Target, the bacterial single-stranded DNA-binding protein DdrA: MDLGRLQEPFSAEDIEWRVGVMNADRTSGTALPYVTNRAIQDRLDGVTGPQNWRNEFEKWNDKGVKCGISIRFDGEWVTKYDGADEPNIEPTKGGFSDAMKRAAVQWGIGRYLYSMPIVWVPLEQGRIAKETLDDLYKRYRAYVKKRFGSS

Starting design, a 93-residue minibinder: QKFEVVDLGGLFSSPVRRILRKFFEALRKGDKKSLEEFKKYFEEALEEADDDDVEIVLNLVRQYAELLKDEIKNAEEYEEFIKEMEEKFKDRL

Predicted complex (target, then binder):
Amino acid sequence: MDLGRLQEPFSAEDIEWRVGVMNADRTSGTALPYVTNRAIQDRLDGVTGPQNWRNEFEKWNDKGVKCGISIRFDGEWVTKYDGADEPNIEPTKGGFSDAMKRAAVQWGIGRYLYSMPIVWVPLEQGRIAKETLDDLYKRYRAYVKKRFGSS
Amino acid sequence: QKFEVVDLGGLFSSPVRRILRKFFEALRKGDKKSLEEFKKYFEEALEEADDDDVEIVLNLVRQYAELLKDEIKNAEEYEEFIKEMEEKFKDRL
């Protein structure tokens, strides 16, 4: 088991894009990349084996949810957590809780996305247009090539 | 207010998201009091954060301050303060 593989970049198809901040008339906004939950689960399955990882959710306090991802290696379970101290901030696109994505970053999964330059893009009815998505995927591939040296 | 926060990024750790919330809250209020409260909070938060979070937070607030400069009050003061923090925490980047 090579846990260093958790930190490897994802293919562009494993990246979804969400609006972070938008202008008041909702015609432009920042586009933020996220690794899909499916891609995170596939990464964990492939690196650790499906029997050697699990996640768990628990209330941390009256206002928050704590998520942990546990990995078994060397006969021991190690858990890394990320908790929500504030009321949940759910994506407005109707996505589910991002608690697993947050805990995955503690294991290095998708951490490189934090350093990707943020771009301000046009929006159609508060949503990223298809043509803009094609450009975002180009930007993502270029970023990965620059940071990791692969095509 | 000329901007709306929709999603603070589900990838960011809880300390990073907490700092970003305080940043955007100060930007939305737009007054000098909120700016000064943010400056004090931000410096203390970076001193207690781990090195990876310091790097991430500084990168994010720098980018958002630049991207939102025409939409916020006191934009130059935020940019100058962020540069001061980048210099202060340089050895941790």
């Amino acid at each position: 088991m090579d846990l260093g593989r958790l930190q490897e970049p994802f293919s562009a198809e494993d990246i979804e894009w969400r609006v972070g901040v938008m202008n008041a008339d909702r015609t432009s906004g920042t586009a933020l990349p996220y690794v899909t939950n499916r891609a995170i689960q596939d990464r964990l399955d492939g690196v650790t084996g499906p029997q050697n990882w699990r996640n768990e959710f628990e209330k941390w306090n009256d206002k928050g949810v704590k998520c942990g991802i546990s990995i078994r290696f060397d006969g021991e379970w190690v858990t890394k957590y990320d908790g929500a101290d504030e009321p949940n901030i759910e994506p407005t696109k109707g996505g589910f809780s991002d608690a697993m994505k947050r805990a995955a970053v503690q294991w290095g999964i998708g951490r490189y996305l934090y350093s990707m330059p943020i771009v301000w893009v046009p929006l159609e009815q508060g949503r990223i247009a298809k043509e803009t998505l094609d450009d975002l995927y180009k930007r993502y591939r270029a970023y990965v090539k620059k940071r990791f040296g692969s095509s | 207010q000329k901007f709306e926060v929709v999603d603070l990024g589900g990838l960011f750790s809880s300390p990073v998201r907490r700092i970003l919330r305080k940043f955007f809250e100060a930007l939305r209020k737009g007054d000098k009091k909120s700016l000064e409260e943010f400056k004090k909070y931000f410096e203390e938060a970076l001193e207690e954060a781990d090195d990876d979070d310091v790097e991430i937070v500084l990168n994010l607030v720098r980018q958002y301050a630049e991207l939102l400069k025409d939409e916020i009050k006191n934009a130059e003061e935020y940019e100058e303060f962020i540069k001061e923090m980048e210099e202060k925490f340089k050895d941790r980047l």

The site spans target strands bearing Arg18 to Asn23, Thr30 to Val35 and Trp120, and a helical patch including Arg102, Val105 and Tyr114. The binder pairs its first strand with the target's, lays the following loop across Tyr34, and adds contacts from its first and third helices. All structures and binding effects here are computed, not measured.

## Round 1: Asp7

Glutamine in place of Asp7, in the binder's loop, leaves computed binding about the same. The salt bridge to target Arg18 goes, as does a like-charge approach to Asp98. Glutamine keeps the hydrogen bonds to target Gly20 and Tyr34 and adds one to the Val19 backbone, so gains and losses may cancel. Asp7 stays.

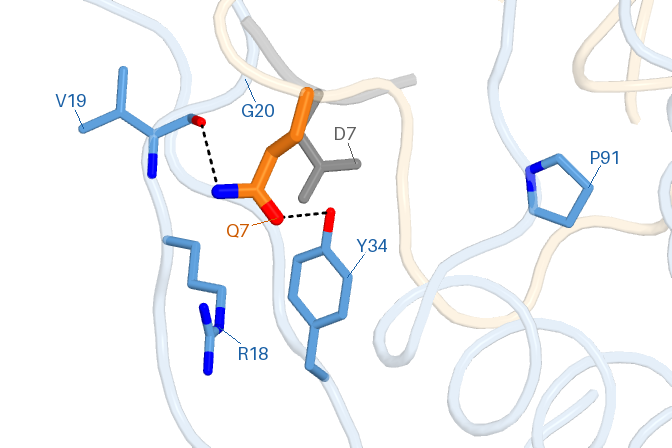
Glutamine (orange) in place of binder Asp7 (gray), with target Arg18, Val19, Gly20 and Tyr34 (blue). These views use one predicted model apiece and draw its polar contacts as dashes; the text goes by what most predictions agree on, which may be fewer bonds.

## Round 2: Ser13

Glutamate in place of the binder's Ser13 underperforms in silico. This loop serine hydrogen-bonds through its backbone to target Tyr114. The glutamate cannot be placed reliably, so contacts offer no explanation. Serine is retained.

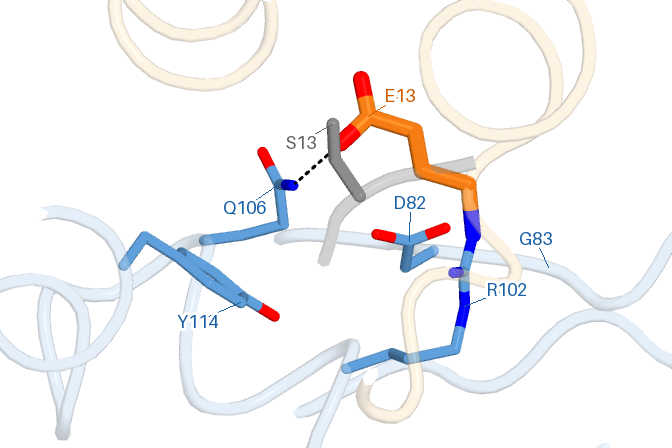
Glutamate in place of binder Ser13, with target Asp82, Arg102 and Tyr114.

## Round 3: Val6

Threonine in place of Val6, just past the binder's strand, has no clear predicted effect. Nonpolar contact with target Val19 and Met22 gives way to hydrogen bonds with the Val19 and Gly20 backbone, apparently an even trade between similarly shaped residues. Valine remains.

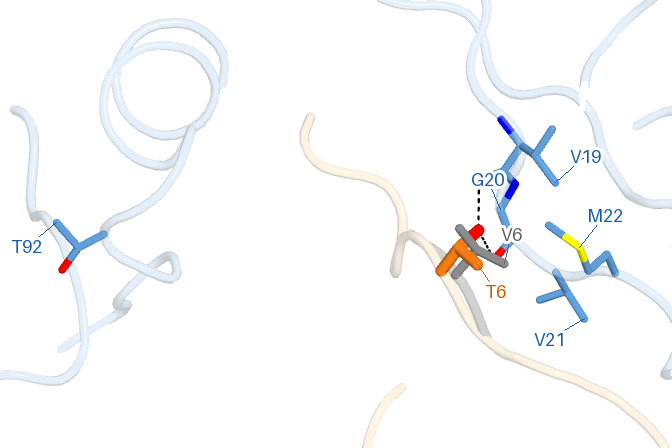
Threonine in place of binder Val6, with target Val19, Gly20 and Met22.

## Round 4: Leu11

With methionine in place of the binder's Leu11, computed binding goes up. Both loop residues touch target Tyr34 and Val105 and form a backbone hydrogen bond to Tyr114, but methionine exchanges packing against Leu113 and Tyr114 for Val35 and Lys101. Its flexible, unbranched chain probably fits this largely nonpolar pocket better, although binder Asp7 loses its salt bridge. Met11 is carried forward.

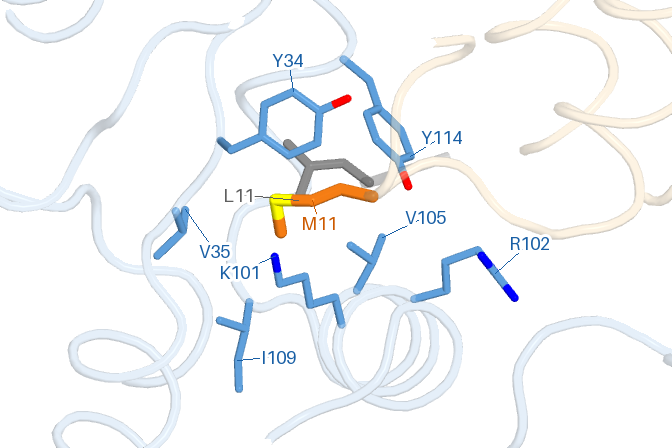
Methionine in place of binder Leu11, with target Tyr34, Val35, Lys101, Val105 and Tyr114.

## Round 5: Ser14

Glutamate in place of Ser14, in the binder's first helix, performs about like the best design so far in silico. Serine hydrogen-bonds to target Asp82, whereas glutamate only grazes it, suggesting that this bond contributes little. The substitution is not adopted.

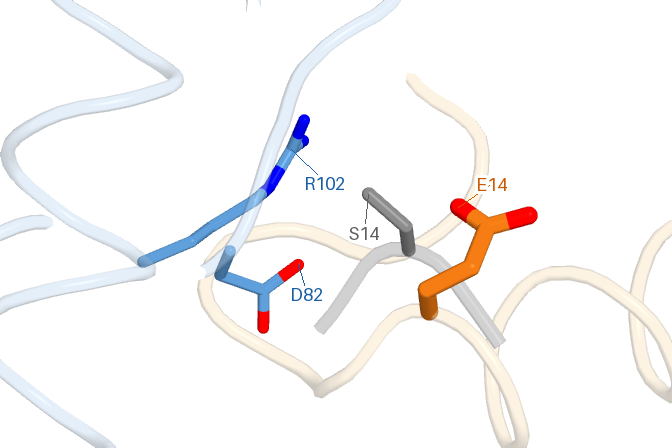
Glutamate in place of binder Ser14, with target Asp82 and Arg102.

## Round 6: Leu8

Arginine in place of the binder's Leu8 is disfavored by the calculation. The loop leucine has no consistent target contact, and arginine merely brushes target Ala84 and Asp98. The binder shifts, however, and its Glu4, Gly10 and Met11 lose contacts with target Arg26, Tyr34 and Val35, respectively. That displacement may be the cost, and leucine stays.

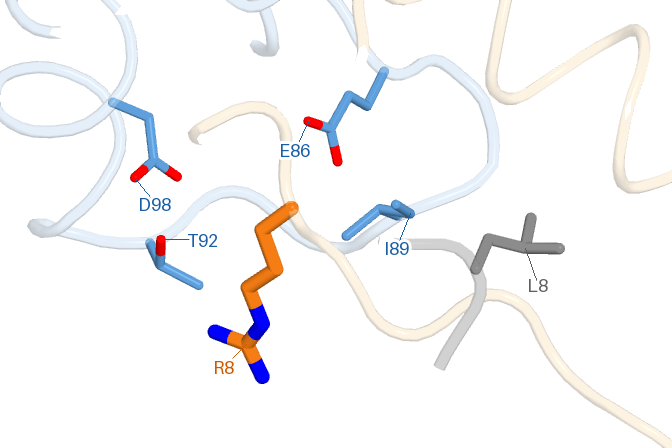
Arginine in place of binder Leu8, with the old binder overlaid on the new pose, near target Glu86, Ile89 and Asp98.

## Round 7: Glu4

Aspartate in place of Glu4, on the binder's strand, barely moves computed binding. The shorter side chain loses the salt bridge to target Arg26, while backbone pairing with Met22 persists. The bridge therefore seems dispensable, though Glu4 is kept.

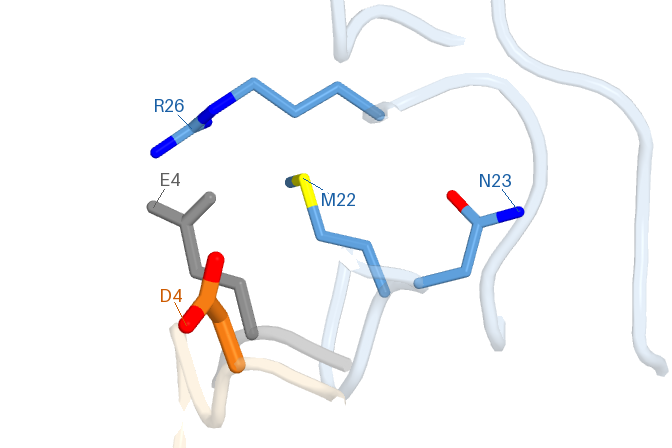
Aspartate in place of binder Glu4, with target Met22 and Arg26.

## Round 8: Asp7

The predicted effect of tyrosine in place of the binder's Asp7 is negative. The ring meets target Arg18, Leu32 and Glu90 and the backbone bond to Gly20 holds, but binder positions 7 and 10 both lose their hydrogen bonds to target Tyr34. Since glutamine was tolerated, a bulky ring may be what unsettles the loop. Aspartate remains.

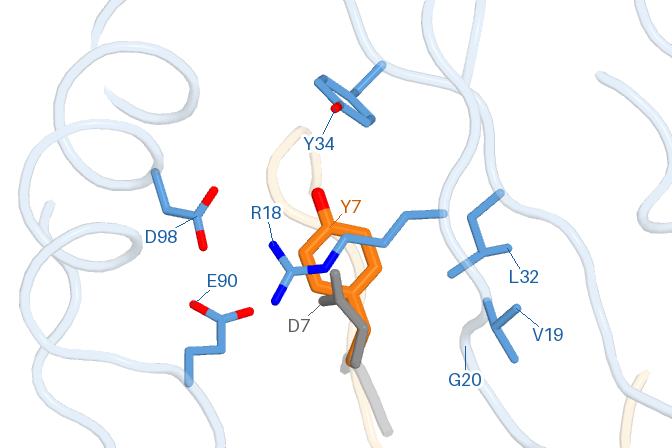
Tyrosine in place of binder Asp7, with target Arg18, Leu32, Tyr34 and Glu90.

## Round 9: Gly10

Proline in place of the binder's Gly10 outperforms the best design so far in silico. Glycine offers only a backbone hydrogen bond to target Tyr34; proline rests against Tyr34 and Arg18, and its backbone bonds to Arg102. Binder Asp7 also regains its salt bridge to target Arg18, while losing its hydrogen bond to Tyr34. The ring plausibly adds packing and stiffens the loop in a suitable shape. Pro10 joins Met11.

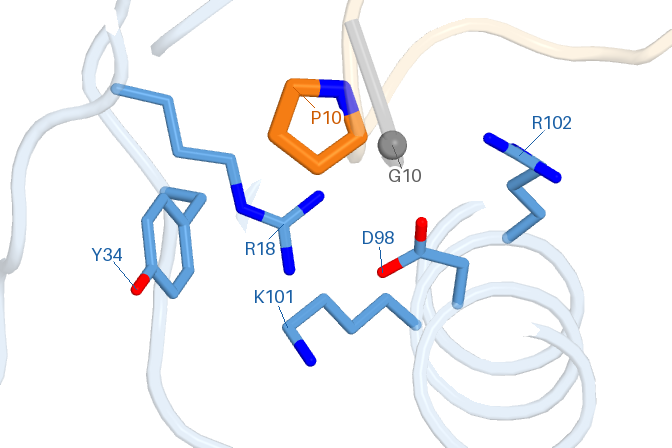
Proline in place of binder Gly10, with target Arg18, Tyr34 and Arg102.

## Round 10: Leu67

Isoleucine in place of Leu67, in the binder's third helix, is neutral in the calculation. Both lie against target Ile118 and Trp120, and isoleucine also reaches Thr30. This surface seems to accept either aliphatic shape, and leucine is retained.

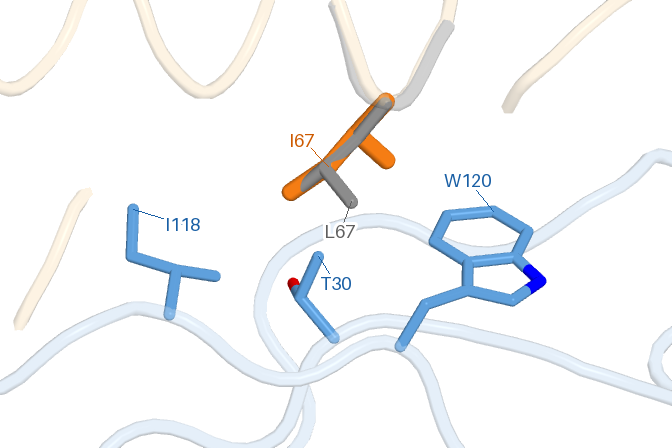
Isoleucine in place of binder Leu67, with target Thr30, Ile118 and Trp120.

## Round 11: Tyr64

With methionine in place of Tyr64, also in the binder's third helix, computed binding goes down. Tyrosine contacts target Val21, Thr30 and Ile118 and hydrogen-bonds to Thr30. Methionine loses both that bond and Val21, so nonpolar character alone appears insufficient. Tyrosine stays.

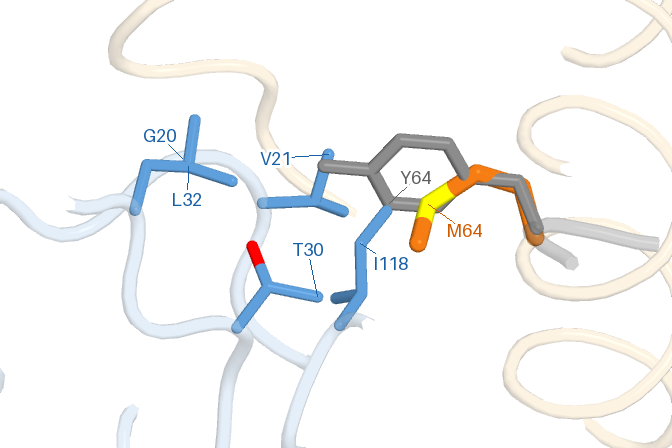
Methionine in place of binder Tyr64, with target Val21, Thr30 and Ile118.

## Round 12: Met11

Tryptophan in place of the binder's Met11 has a negative predicted effect. It gives up target Lys101 for Leu113 and Tyr114, which leucine also touched. Nearby, binder Gly9 loses its bond to target Arg102, and Pro10 loses contact with target Arg18. The large, rigid ring may push the loop out of position, and methionine is kept.

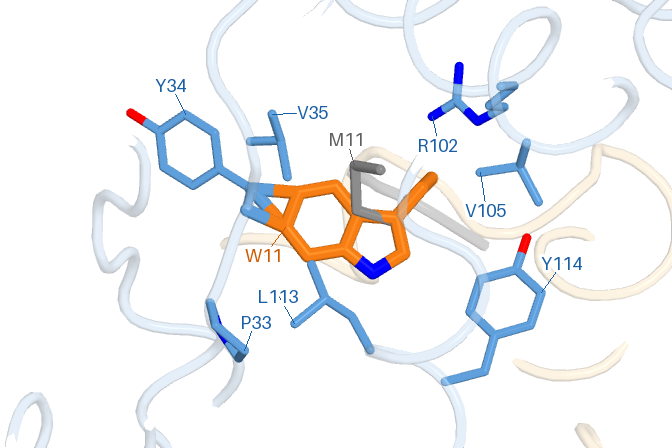
Tryptophan in place of binder Met11, with target Tyr34, Val35, Leu113 and Tyr114.

## Round 13: Glu71

Tyrosine in place of Glu71, in a loop after the binder's third helix, is favored by the calculation. Glutamate makes no lasting target contact, whereas tyrosine settles against target Asn23 and Trp120. The ring probably helps by extending the nonpolar patch that binder Leu67 and Leu68 form on that tryptophan. Tyr71 is carried forward with Pro10 and Met11.

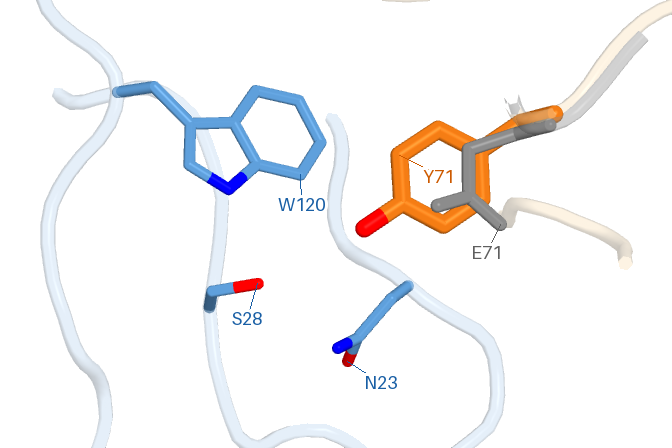
Tyrosine in place of binder Glu71, with target Asn23 and Trp120.

## Round 14: Pro10

Tyrosine in place of the binder's Pro10 underperforms in silico. In the best design so far, proline touches target Arg18, Leu32 and Tyr34. Tyrosine keeps only Tyr34, adding a backbone hydrogen bond to it, and binder Met11 loses target Val35. A larger ring does not seem to replace proline's compact fit, and proline stays.

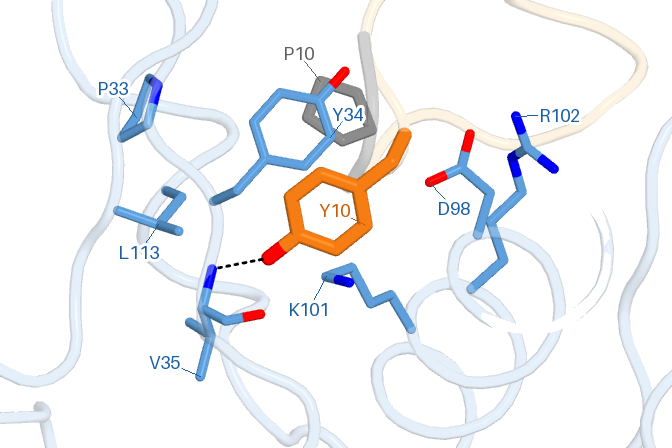
Tyrosine in place of binder Pro10, with target Tyr34, Val35 and Asp98.

## Round 15: Pro10

With asparagine in place of the binder's Pro10, computed binding goes down. Asparagine hydrogen-bonds to target Asp98 and, through its backbone, to Tyr34, but leaves Arg18 and Leu32. Together with glycine and tyrosine, this suggests that proline's shape and rigidity outweigh those bonds. Pro10 is retained.

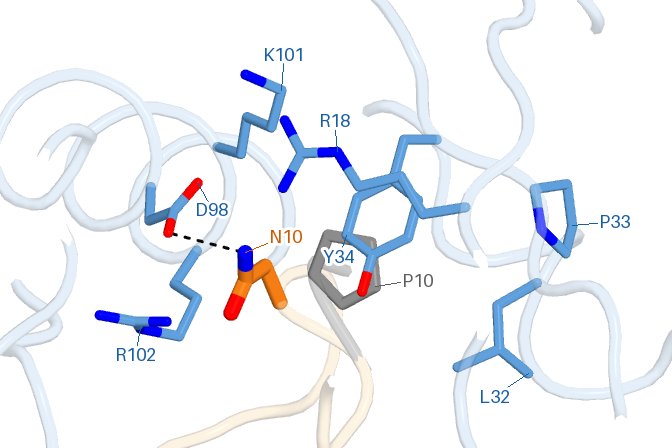
Asparagine in place of binder Pro10, with target Arg18, Leu32, Tyr34 and Asp98.

## Round 16: Met11

Glutamate in place of the binder's Met11 is strongly disfavored by the calculation. It touches target Tyr34 and Tyr114 and hydrogen-bonds to the Val35 backbone, but no longer lies against Val35, Lys101 or Val105. Placing a charge in this largely nonpolar pocket likely costs far more than the new bond returns. Methionine remains.

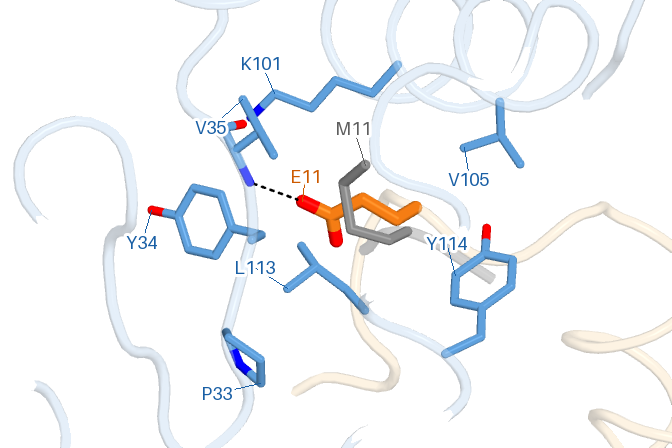
Glutamate in place of binder Met11, with target Tyr34, Val35, Lys101 and Val105.

## Round 17: Tyr64

For tryptophan in place of the binder's Tyr64, the predicted effect is strongly negative. Contacts with target Val21, Thr30 and Ile118 persist, but the Thr30 hydrogen bond is lost, as with methionine. Binder Val5, Val6 and Ser14 also lose contacts, so the bulkier ring may disturb the wider fit, which could explain the larger drop. Tyrosine is kept.

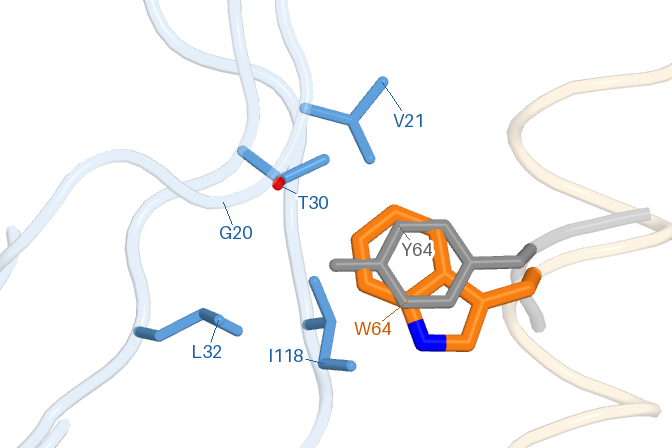
Tryptophan in place of binder Tyr64, with target Val21, Thr30 and Ile118.

## Round 18: Glu4

Aspartate in place of the binder's Glu4, now alongside Pro10 and Tyr71, leaves computed binding essentially unchanged. As in round 7, the salt bridge to target Arg26 disappears and backbone pairing with Met22 survives. Glu4 stays.

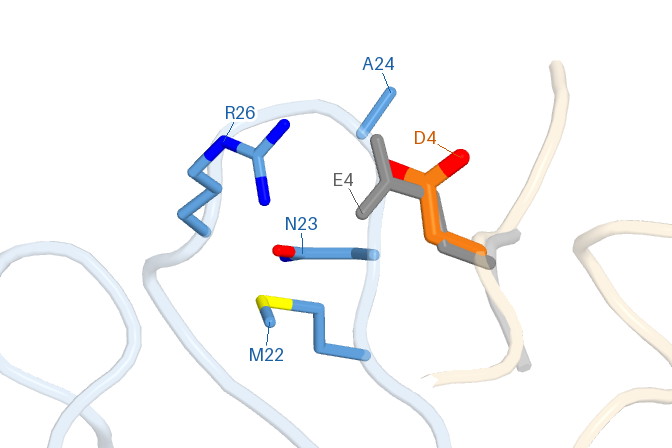
Aspartate in place of binder Glu4, with target Met22, Asn23 and Arg26.

## The final design

The best design overall carries Pro10, Met11 and Tyr71. It far outperforms the starting design in silico, and its interface is predicted with confidence.

Final sequence: QKFEVVDLGPMFSSPVRRILRKFFEALRKGDKKSLEEFKKYFEEALEEADDDDVEIVLNLVRQYAELLKDYIKNAEEYEEFIKEMEEKFKDRL

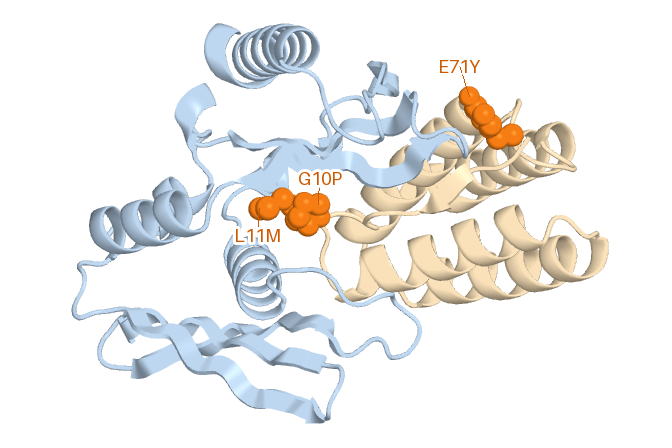
The final complex, with the target in pale blue, the binder in pale orange and side chains that differ from the start as orange spheres.

## What the target favors

The predictions favor a binder whose backbone pairs with target Gly20, Met22 and Ala24 and whose loop fits closely over Tyr34. In that loop they favor proline at position 10, against target Arg18, Leu32 and Tyr34, and flexible, nonpolar methionine at 11, against Tyr34, Val35, Lys101 and Val105. In and after the third helix they favor tyrosine at 64, combining packing with a hydrogen bond to target Thr30, and tyrosine at 71 against target Trp120.

Binder positions 4, 6, 7, 14 and 67 tolerate the modest substitutions tried, and neither salt bridge to target Arg18 or Arg26 appears essential. The calculations most strongly disfavor glutamate at binder position 11 and tryptophan at 64. They also argue against tyrosine at 7, arginine at 8, tyrosine or asparagine at 10, tryptophan at 11, methionine at 64 and, for reasons that remain unclear, glutamate at 13.